Side-chain swaps in a minibinder against glucose 1-dehydrogenase

The site considered here on glucose 1-dehydrogenase posed a mixed chemical problem. Aromatic and aliphatic side chains lay among charged and polar ones, so a binder had to cover nonpolar surface while leaving the charges either paired or in water. All structures and outcomes below were computed from predicted complexes and their interfaces, and none was measured.

Target sequence: MPSAGTSVKAPHPGTQGAAGTRLHGKVALVTGAAQGIGKGIALRLAQEGADIVLHVRHDDERAREAAGEIGALGRACEVVPADLAGTAAVEQLMQRALARFAAIDVLVNNAGIERHAGFLAVSEEDYDAVLDVNLKGPFFLTQAFAQALASTGRPGRIINISSVHEELPFPNFAAYCASKGGLKMLMRNIAVELAPLGITVNNVAPGAIRTPINADLLGESEKLQRLIGQIPLGRMGEPGDVAGAVAFLASDDASYITGSSLVVDGGLLWNYQEQ

Starting binder, 94 residues: GVTAEDVGDALLAFLQEVIDSGILDDDSEAELREIIARYLKAAAEDDDLAAEVNDFLDAAFGFANELGDQNGDDDDTDDDMQFLMFLYMAFLNR

Folding the sequences together gives this model.
Amino acid sequence: MPSAGTSVKAPHPGTQGAAGTRLHGKVALVTGAAQGIGKGIALRLAQEGADIVLHVRHDDERAREAAGEIGALGRACEVVPADLAGTAAVEQLMQRALARFAAIDVLVNNAGIERHAGFLAVSEEDYDAVLDVNLKGPFFLTQAFAQALASTGRPGRIINISSVHEELPFPNFAAYCASKGGLKMLMRNIAVELAPLGITVNNVAPGAIRTPINADLLGESEKLQRLIGQIPLGRMGEPGDVAGAVAFLASDDASYITGSSLVVDGGLLWNYQEQ
Amino acid sequence: GVTAEDVGDALLAFLQEVIDSGILDDDSEAELREIIARYLKAAAEDDDLAAEVNDFLDAAFGFANELGDQNGDDDDTDDDMQFLMFLYMAFLNR
């Protein structure tokens, strides 16, 4: 009974606690949400009753398709293209979100990039690109989000999509690992600082999450299964596995959880083989 | 367990699927075919493929970095990049 599409949102009657309505009356901003994990998160939060600010890098067909799927669930969606490497763009993203929805209750920092290079060969340009998107952008977007909540005395939820590589080394990804390790400590610090404001801050740390593998890979399935055998649950994760954890952390069921990193990796991080 | 050859075969199949999908422009497709051809030539000459697969992975990541740059600084995690990272993790842990 929530209105669909382009309507101005003010939540109407429906803040009732029913199954699949854990986020009814809430607005969630999800970064990097045109595809993959970010899209899966945005769709799941919409399924739970949230209206969505869908941050994308480019307002293209993927972005419009994702917004259409959210609209089909009966939820409002605002697509906001922005380059998160720039702090001015981060401020404008939050301003545009607040202009559309009056208040934002949940922030999911999912946008991220990787650059592959041996440590001795990492360029300053690639280092800056990775740190700007994976750490600096979330830092200032989270600041703007928390300032908006504080100004109106509203509680909120901050969930960062990190990686098992916030803990686990990843040779040839030094800047990436630094960005995710930094995001973990930032999360712990601001969880303590924002708790008096009723704002929780947590990470979800995915392991290996499935890409589409089409029919031409079926002939290689036994070889792929040996690779997948590195994962104790015997499969790669899917965007839905991450999205479920995010929906939980965004909900009232997680009201006593802050400063935590929830690993979603099928057991990969702790897969030790004794010789 | 997982061998270097297992990883090399999976990467080869994946990159061929990227080519077959038709998403690459002609110059990018030609570059990727050259990366594949270099690996196949090197792999045909050696039973122990660790160095060859490492070079193959490195070239694939270089290609993926270049493609991301050409597409206007996409800051979203690409599903294809996630699969490459998984293959590389498997290679390192073999």

Each variant was compared with its parent, the best design up to that point, and its swaps were carried forward only if it outperformed that parent.

1. Swapping D to E at position 79, in binder helix 4, left the prediction essentially unchanged. The longer acid still rested against target T211 and also reached G36, while binder F86 lost contact with target I228.

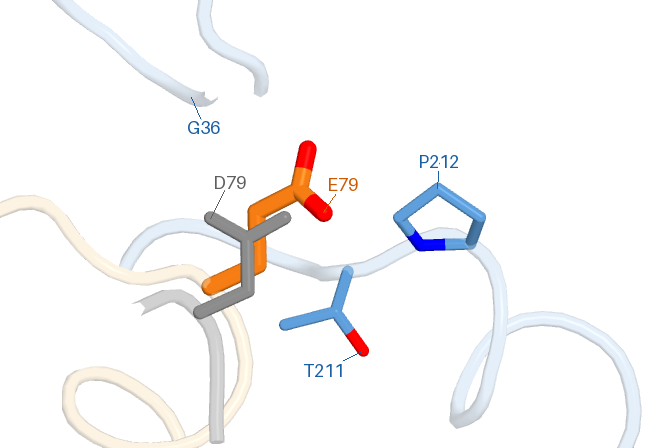
D to E at position 79, with the old side chain gray, the new one orange, and target G36, T211 and P212 blue. Throughout, dashed lines are the polar contacts of just the one model drawn; a bond that most other predictions lack is treated as absent in the text.

2. V to Y at position 7, in helix 1, and N to V at position 65, in helix 3, together caused a large predicted loss. Binder V7 had grazed target L227 and N65 had lain against target R115, but the variant could not be placed reliably. Added bulk at 7 or lost polarity at 65 may have been responsible.

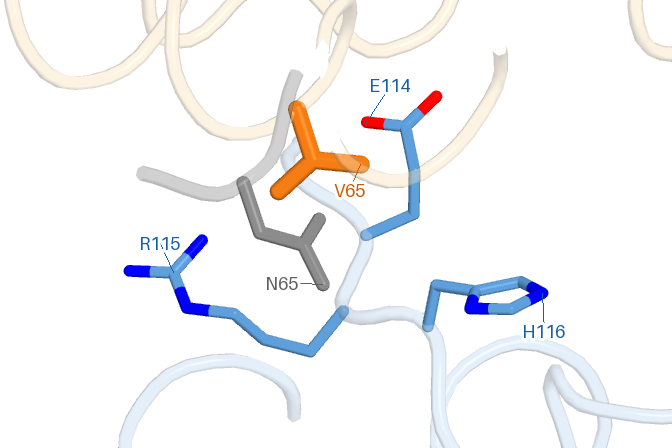
N to V at position 65, with target E114, R115 and H116.

3. D to E at position 75, in helix 4, was neutral in silico. The aspartate had skimmed target G112 and I113, whereas the glutamate lay against target R57. Placing an acid beside this arginine brought no evident advantage.

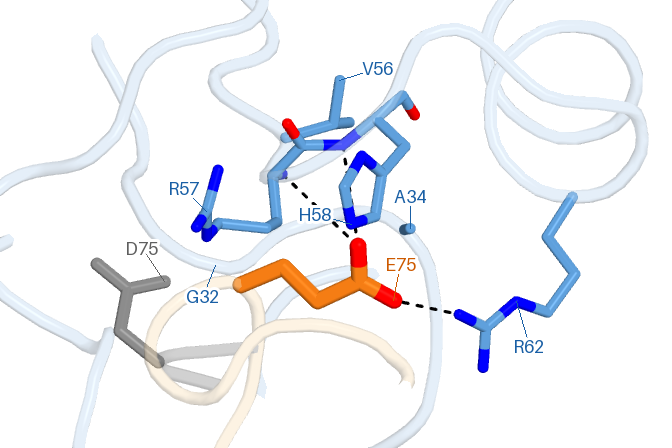
D to E at position 75, with the old binder superposed on the new pose near target R57, H58 and R62.

4. A variant combining D to S at position 58, in helix 3, with F to V at position 86, in helix 4, underperformed severely in silico. No dependable binding mode emerged. In the parent, D58 had hydrogen-bonded to target H116, and F86 had nestled among target A208, L227, I228, I231 and M236. Valine probably underfilled that hydrophobic pocket, although the swaps were not separated.

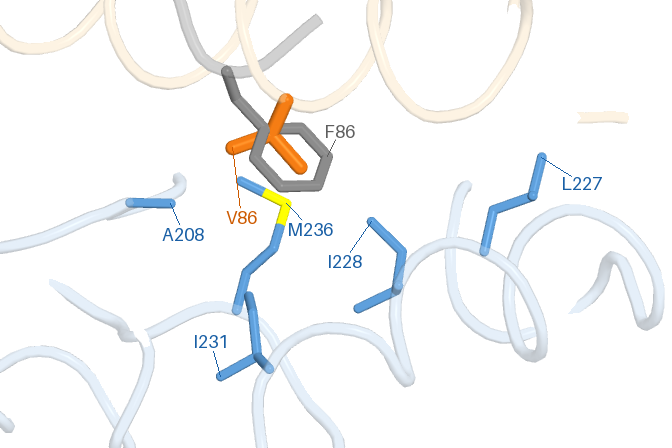
F to V at position 86, with target A208, L227, I228, I231 and M236.

5. D to P at position 76 and L to P at position 87 produced a large predicted loss. Binder D76 had only brushed target Q35, G112 and I113, as L87 had target L227, yet the variant's placement became uncertain. Proline lacks a backbone amide hydrogen, so one or both swaps plausibly disrupted helix 4, where both sat.

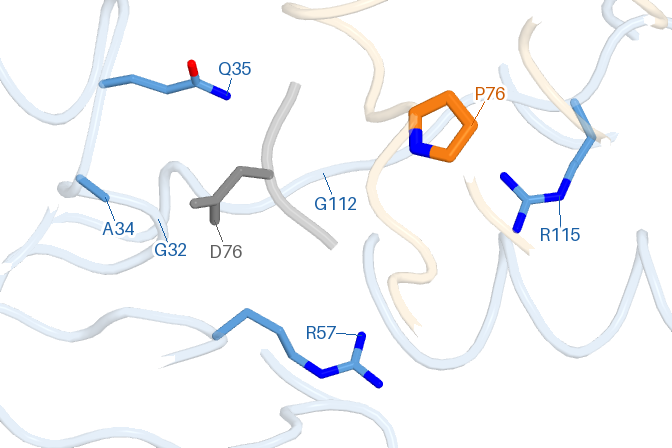
D to P at position 76, superposed on the parent's pose near target Q35, R57 and G112.

6. With M to Y at position 81, in helix 4, the design matched its parent in silico. Both side chains leaned on target E114, suggesting room for either a flexible chain or a ring.

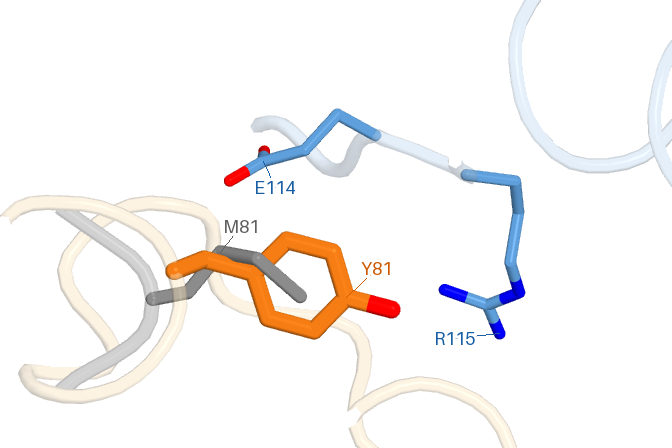
M to Y at position 81, with target E114 and R115.

7. F to L at position 83, in helix 4, gave neither a predicted gain nor a loss. Its contact shifted from target L224 to M236, while binder A10 met L224. The smaller hydrophobe seemed to redistribute the nonpolar contact.

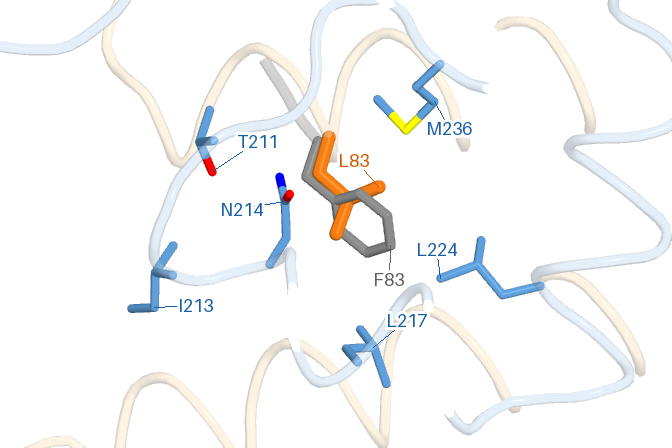
F to L at position 83, with target L217, L224 and M236.

8. Pairing T to R at position 77 with D to A at position 79, both in helix 4, made little predicted difference. Residue 77 stayed at the fringe of target Q35, and alanine kept the contact with target T211, which apparently did not require an acid.

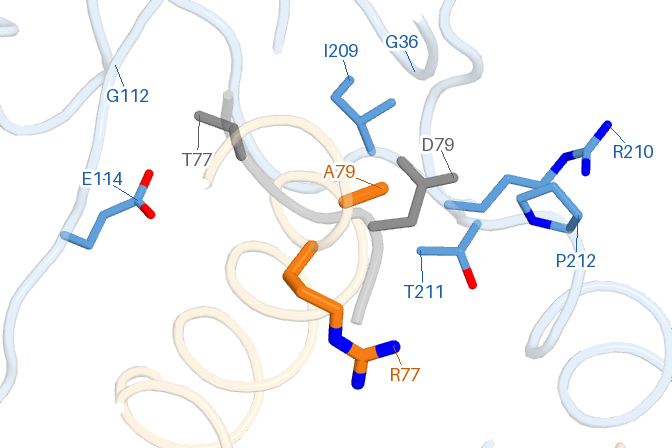
T to R at position 77 and D to A at position 79, with target G112, E114 and T211.

9. D to R at position 69, in helix 3, and T to Q at position 77, in helix 4, yielded a predicted gain, and both were retained. Binder D69 had formed a salt bridge with target R115. Arginine paired instead with target D126, despite the like charge of R115 nearby. Binder Q77 remained marginal, skimming target G112 as well as Q35. Meanwhile, binder D58 let go of target H116, and binder N65 hydrogen-bonded to that histidine's backbone. The rearranged polar network may explain the gain, but neither swap was isolated.

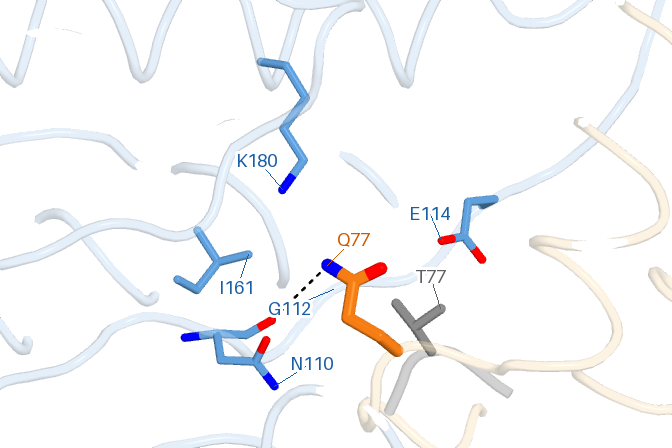
T to Q at position 77, with target N110, G112 and E114.

10. A to V at position 10, in helix 1, outperformed the parent in silico and was carried forward. Alanine had scarcely reached target L224 and L227, whereas valine settled against both and against K223. Binder A90 also met target L227, although binder Y88 fitted less closely against target N172. The branched side chain probably filled spare space beside the leucines.

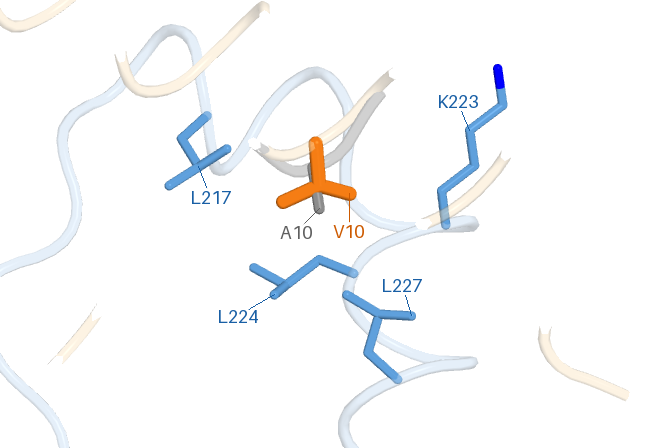
A to V at position 10, with target K223, L224 and L227.

11. The prediction held level after G to D at position 72, in a binder loop. Glycine's backbone hydrogen bond to target R57 gave way to a salt bridge with R57 and a backbone hydrogen bond to target H58. The cost of partly dehydrating the charges may have offset their attraction.

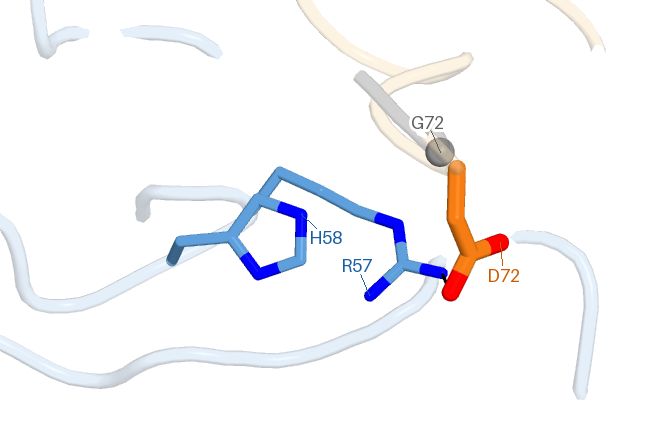
G to D at position 72, with target R57 and H58.

12. D to H at position 78 and L to I at position 87, both in helix 4, brought a predicted gain and entered the parent. Where aspartate had only grazed target Q35, histidine hydrogen-bonded to target E114 and the backbone of G112. Residue 87 lost its faint contact with target L227. Elsewhere, binder N65 settled against target H116 and binder D73 against target I113. Binder D75 traded contact with target R57 for a backbone hydrogen bond to Q35, and binder Q77 lost a bond to the backbone of target N110. Histidine's ability to donate hydrogen bonds offered a likely explanation, though the paired swaps left the credit unresolved.

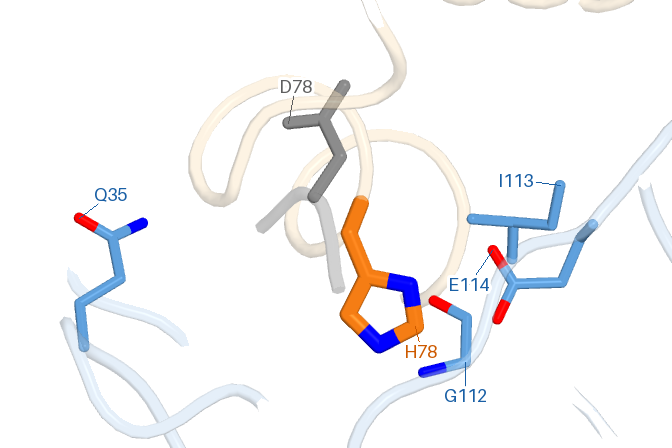
D to H at position 78, with target Q35, G112, I113 and E114.

13. The variant with D to I at position 80, in helix 4, outperformed its parent in silico and replaced it. Both residues made only glancing contact with target I213, so the contacts did not explain the result. Removing a charge near nonpolar surface, or stabilizing the helix, might have helped.

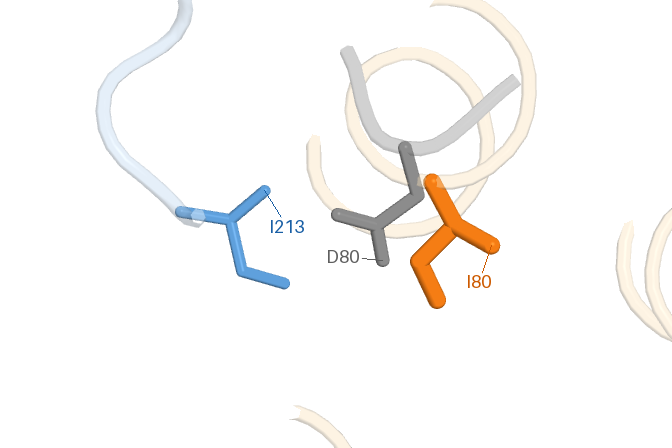
D to I at position 80, with target I213.

14. V to I at position 2, in the N-terminal loop, and F to V at position 86, in helix 4, led to a predicted loss. Residue 2 kept target L227 but lost R226 and Q230, and residue 86 kept target A208 and M236 but lost L227 and I228. Binder F83 also left target L224, and the backbone of binder A90 lost its hydrogen bond to target Q230. As in variant 4, valine appeared too small for the pocket, though again it was not tested alone.

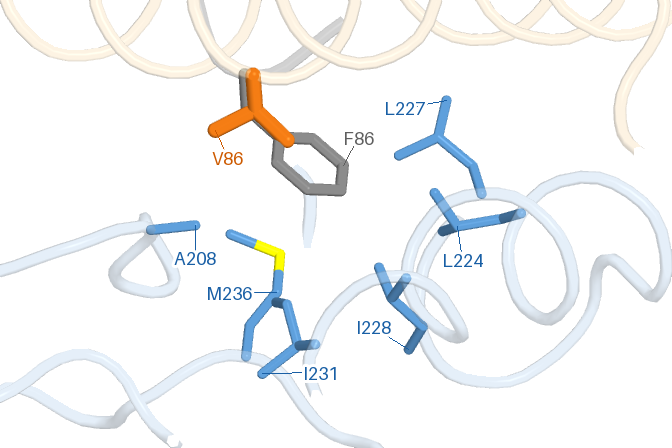
F to V at position 86, with target A208, L227, I228 and M236.

15. R to K at position 69, in helix 3, performed on a par with the parent in silico. Lysine preserved the salt bridge to target D126 and lay along target R115, suggesting that either long basic side chain could serve.

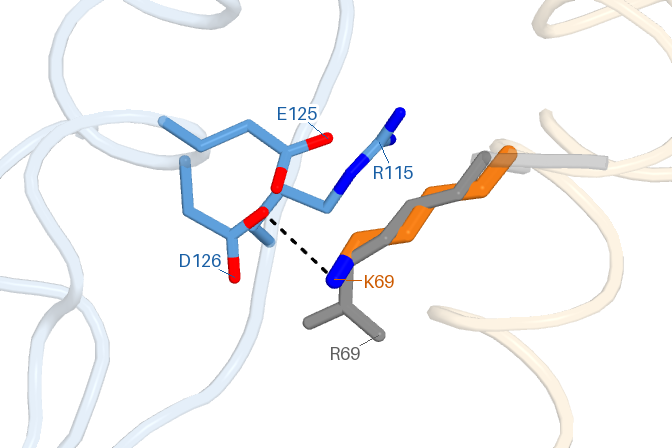
R to K at position 69, with target R115, E125 and D126.

16. D to G at position 9, in helix 1, caused no appreciable predicted change. The salt bridge to target K223 disappeared, as did the contact of binder F83 with target L224. That ion pair apparently contributed little.

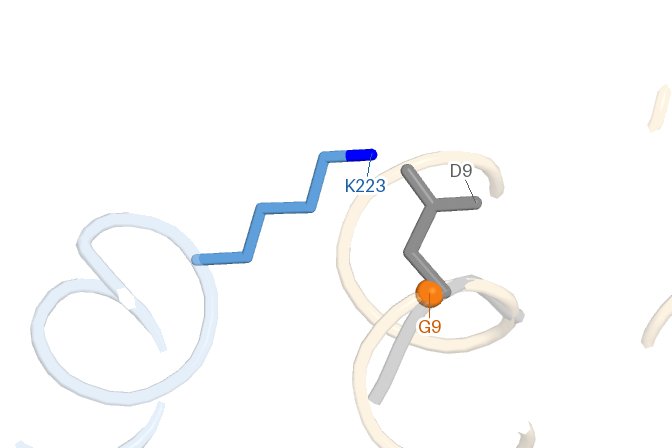
D to G at position 9, with target K223.

The best design was variant 13, which far outperformed the start in silico and had a confidently predicted interface. It carried A to V at position 10, D to R at 69, T to Q at 77, D to H at 78, D to I at 80 and L to I at 87.

Final binder: GVTAEDVGDVLLAFLQEVIDSGILDDDSEAELREIIARYLKAAAEDDDLAAEVNDFLDAAFGFANELGRQNGDDDDQHDIMQFLMFIYMAFLNR

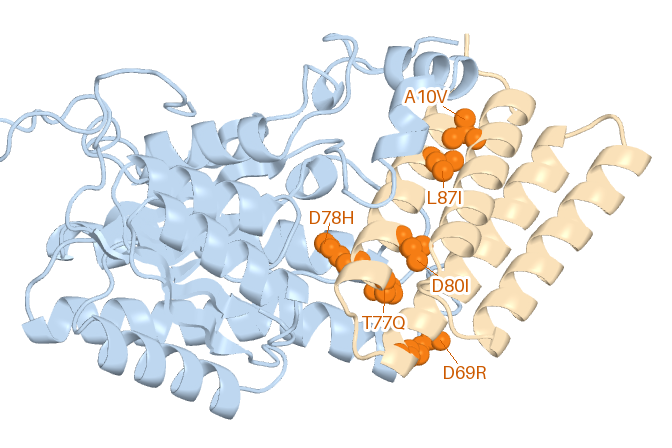
The final complex, with the target pale blue, the binder pale orange and side chains that differ from the start as orange spheres.

Overall, the predictions favored a hydrophobic face on binder helix 4. F86 occupied the pocket of target A208, L227, I228 and M236, while binder M85, Y88, M89 and L92, never varied, covered the region around target F170. On helix 1, valine at position 10 was preferred to alanine beside target L224 and L227. The favored designs also had a basic residue at 69 facing target D126, a histidine at 78 bonding to target G112 and E114, and isoleucine rather than aspartate at 80.

Binder positions 9, 72, 75, 79, 81 and 83 tolerated the swaps tried, and an added salt bridge did not guarantee a predicted gain. On the evidence of paired swaps only, the predictions disfavored shrinking F86, placing prolines in helix 4, and combining a bulky residue at 7 with a nonpolar one at 65.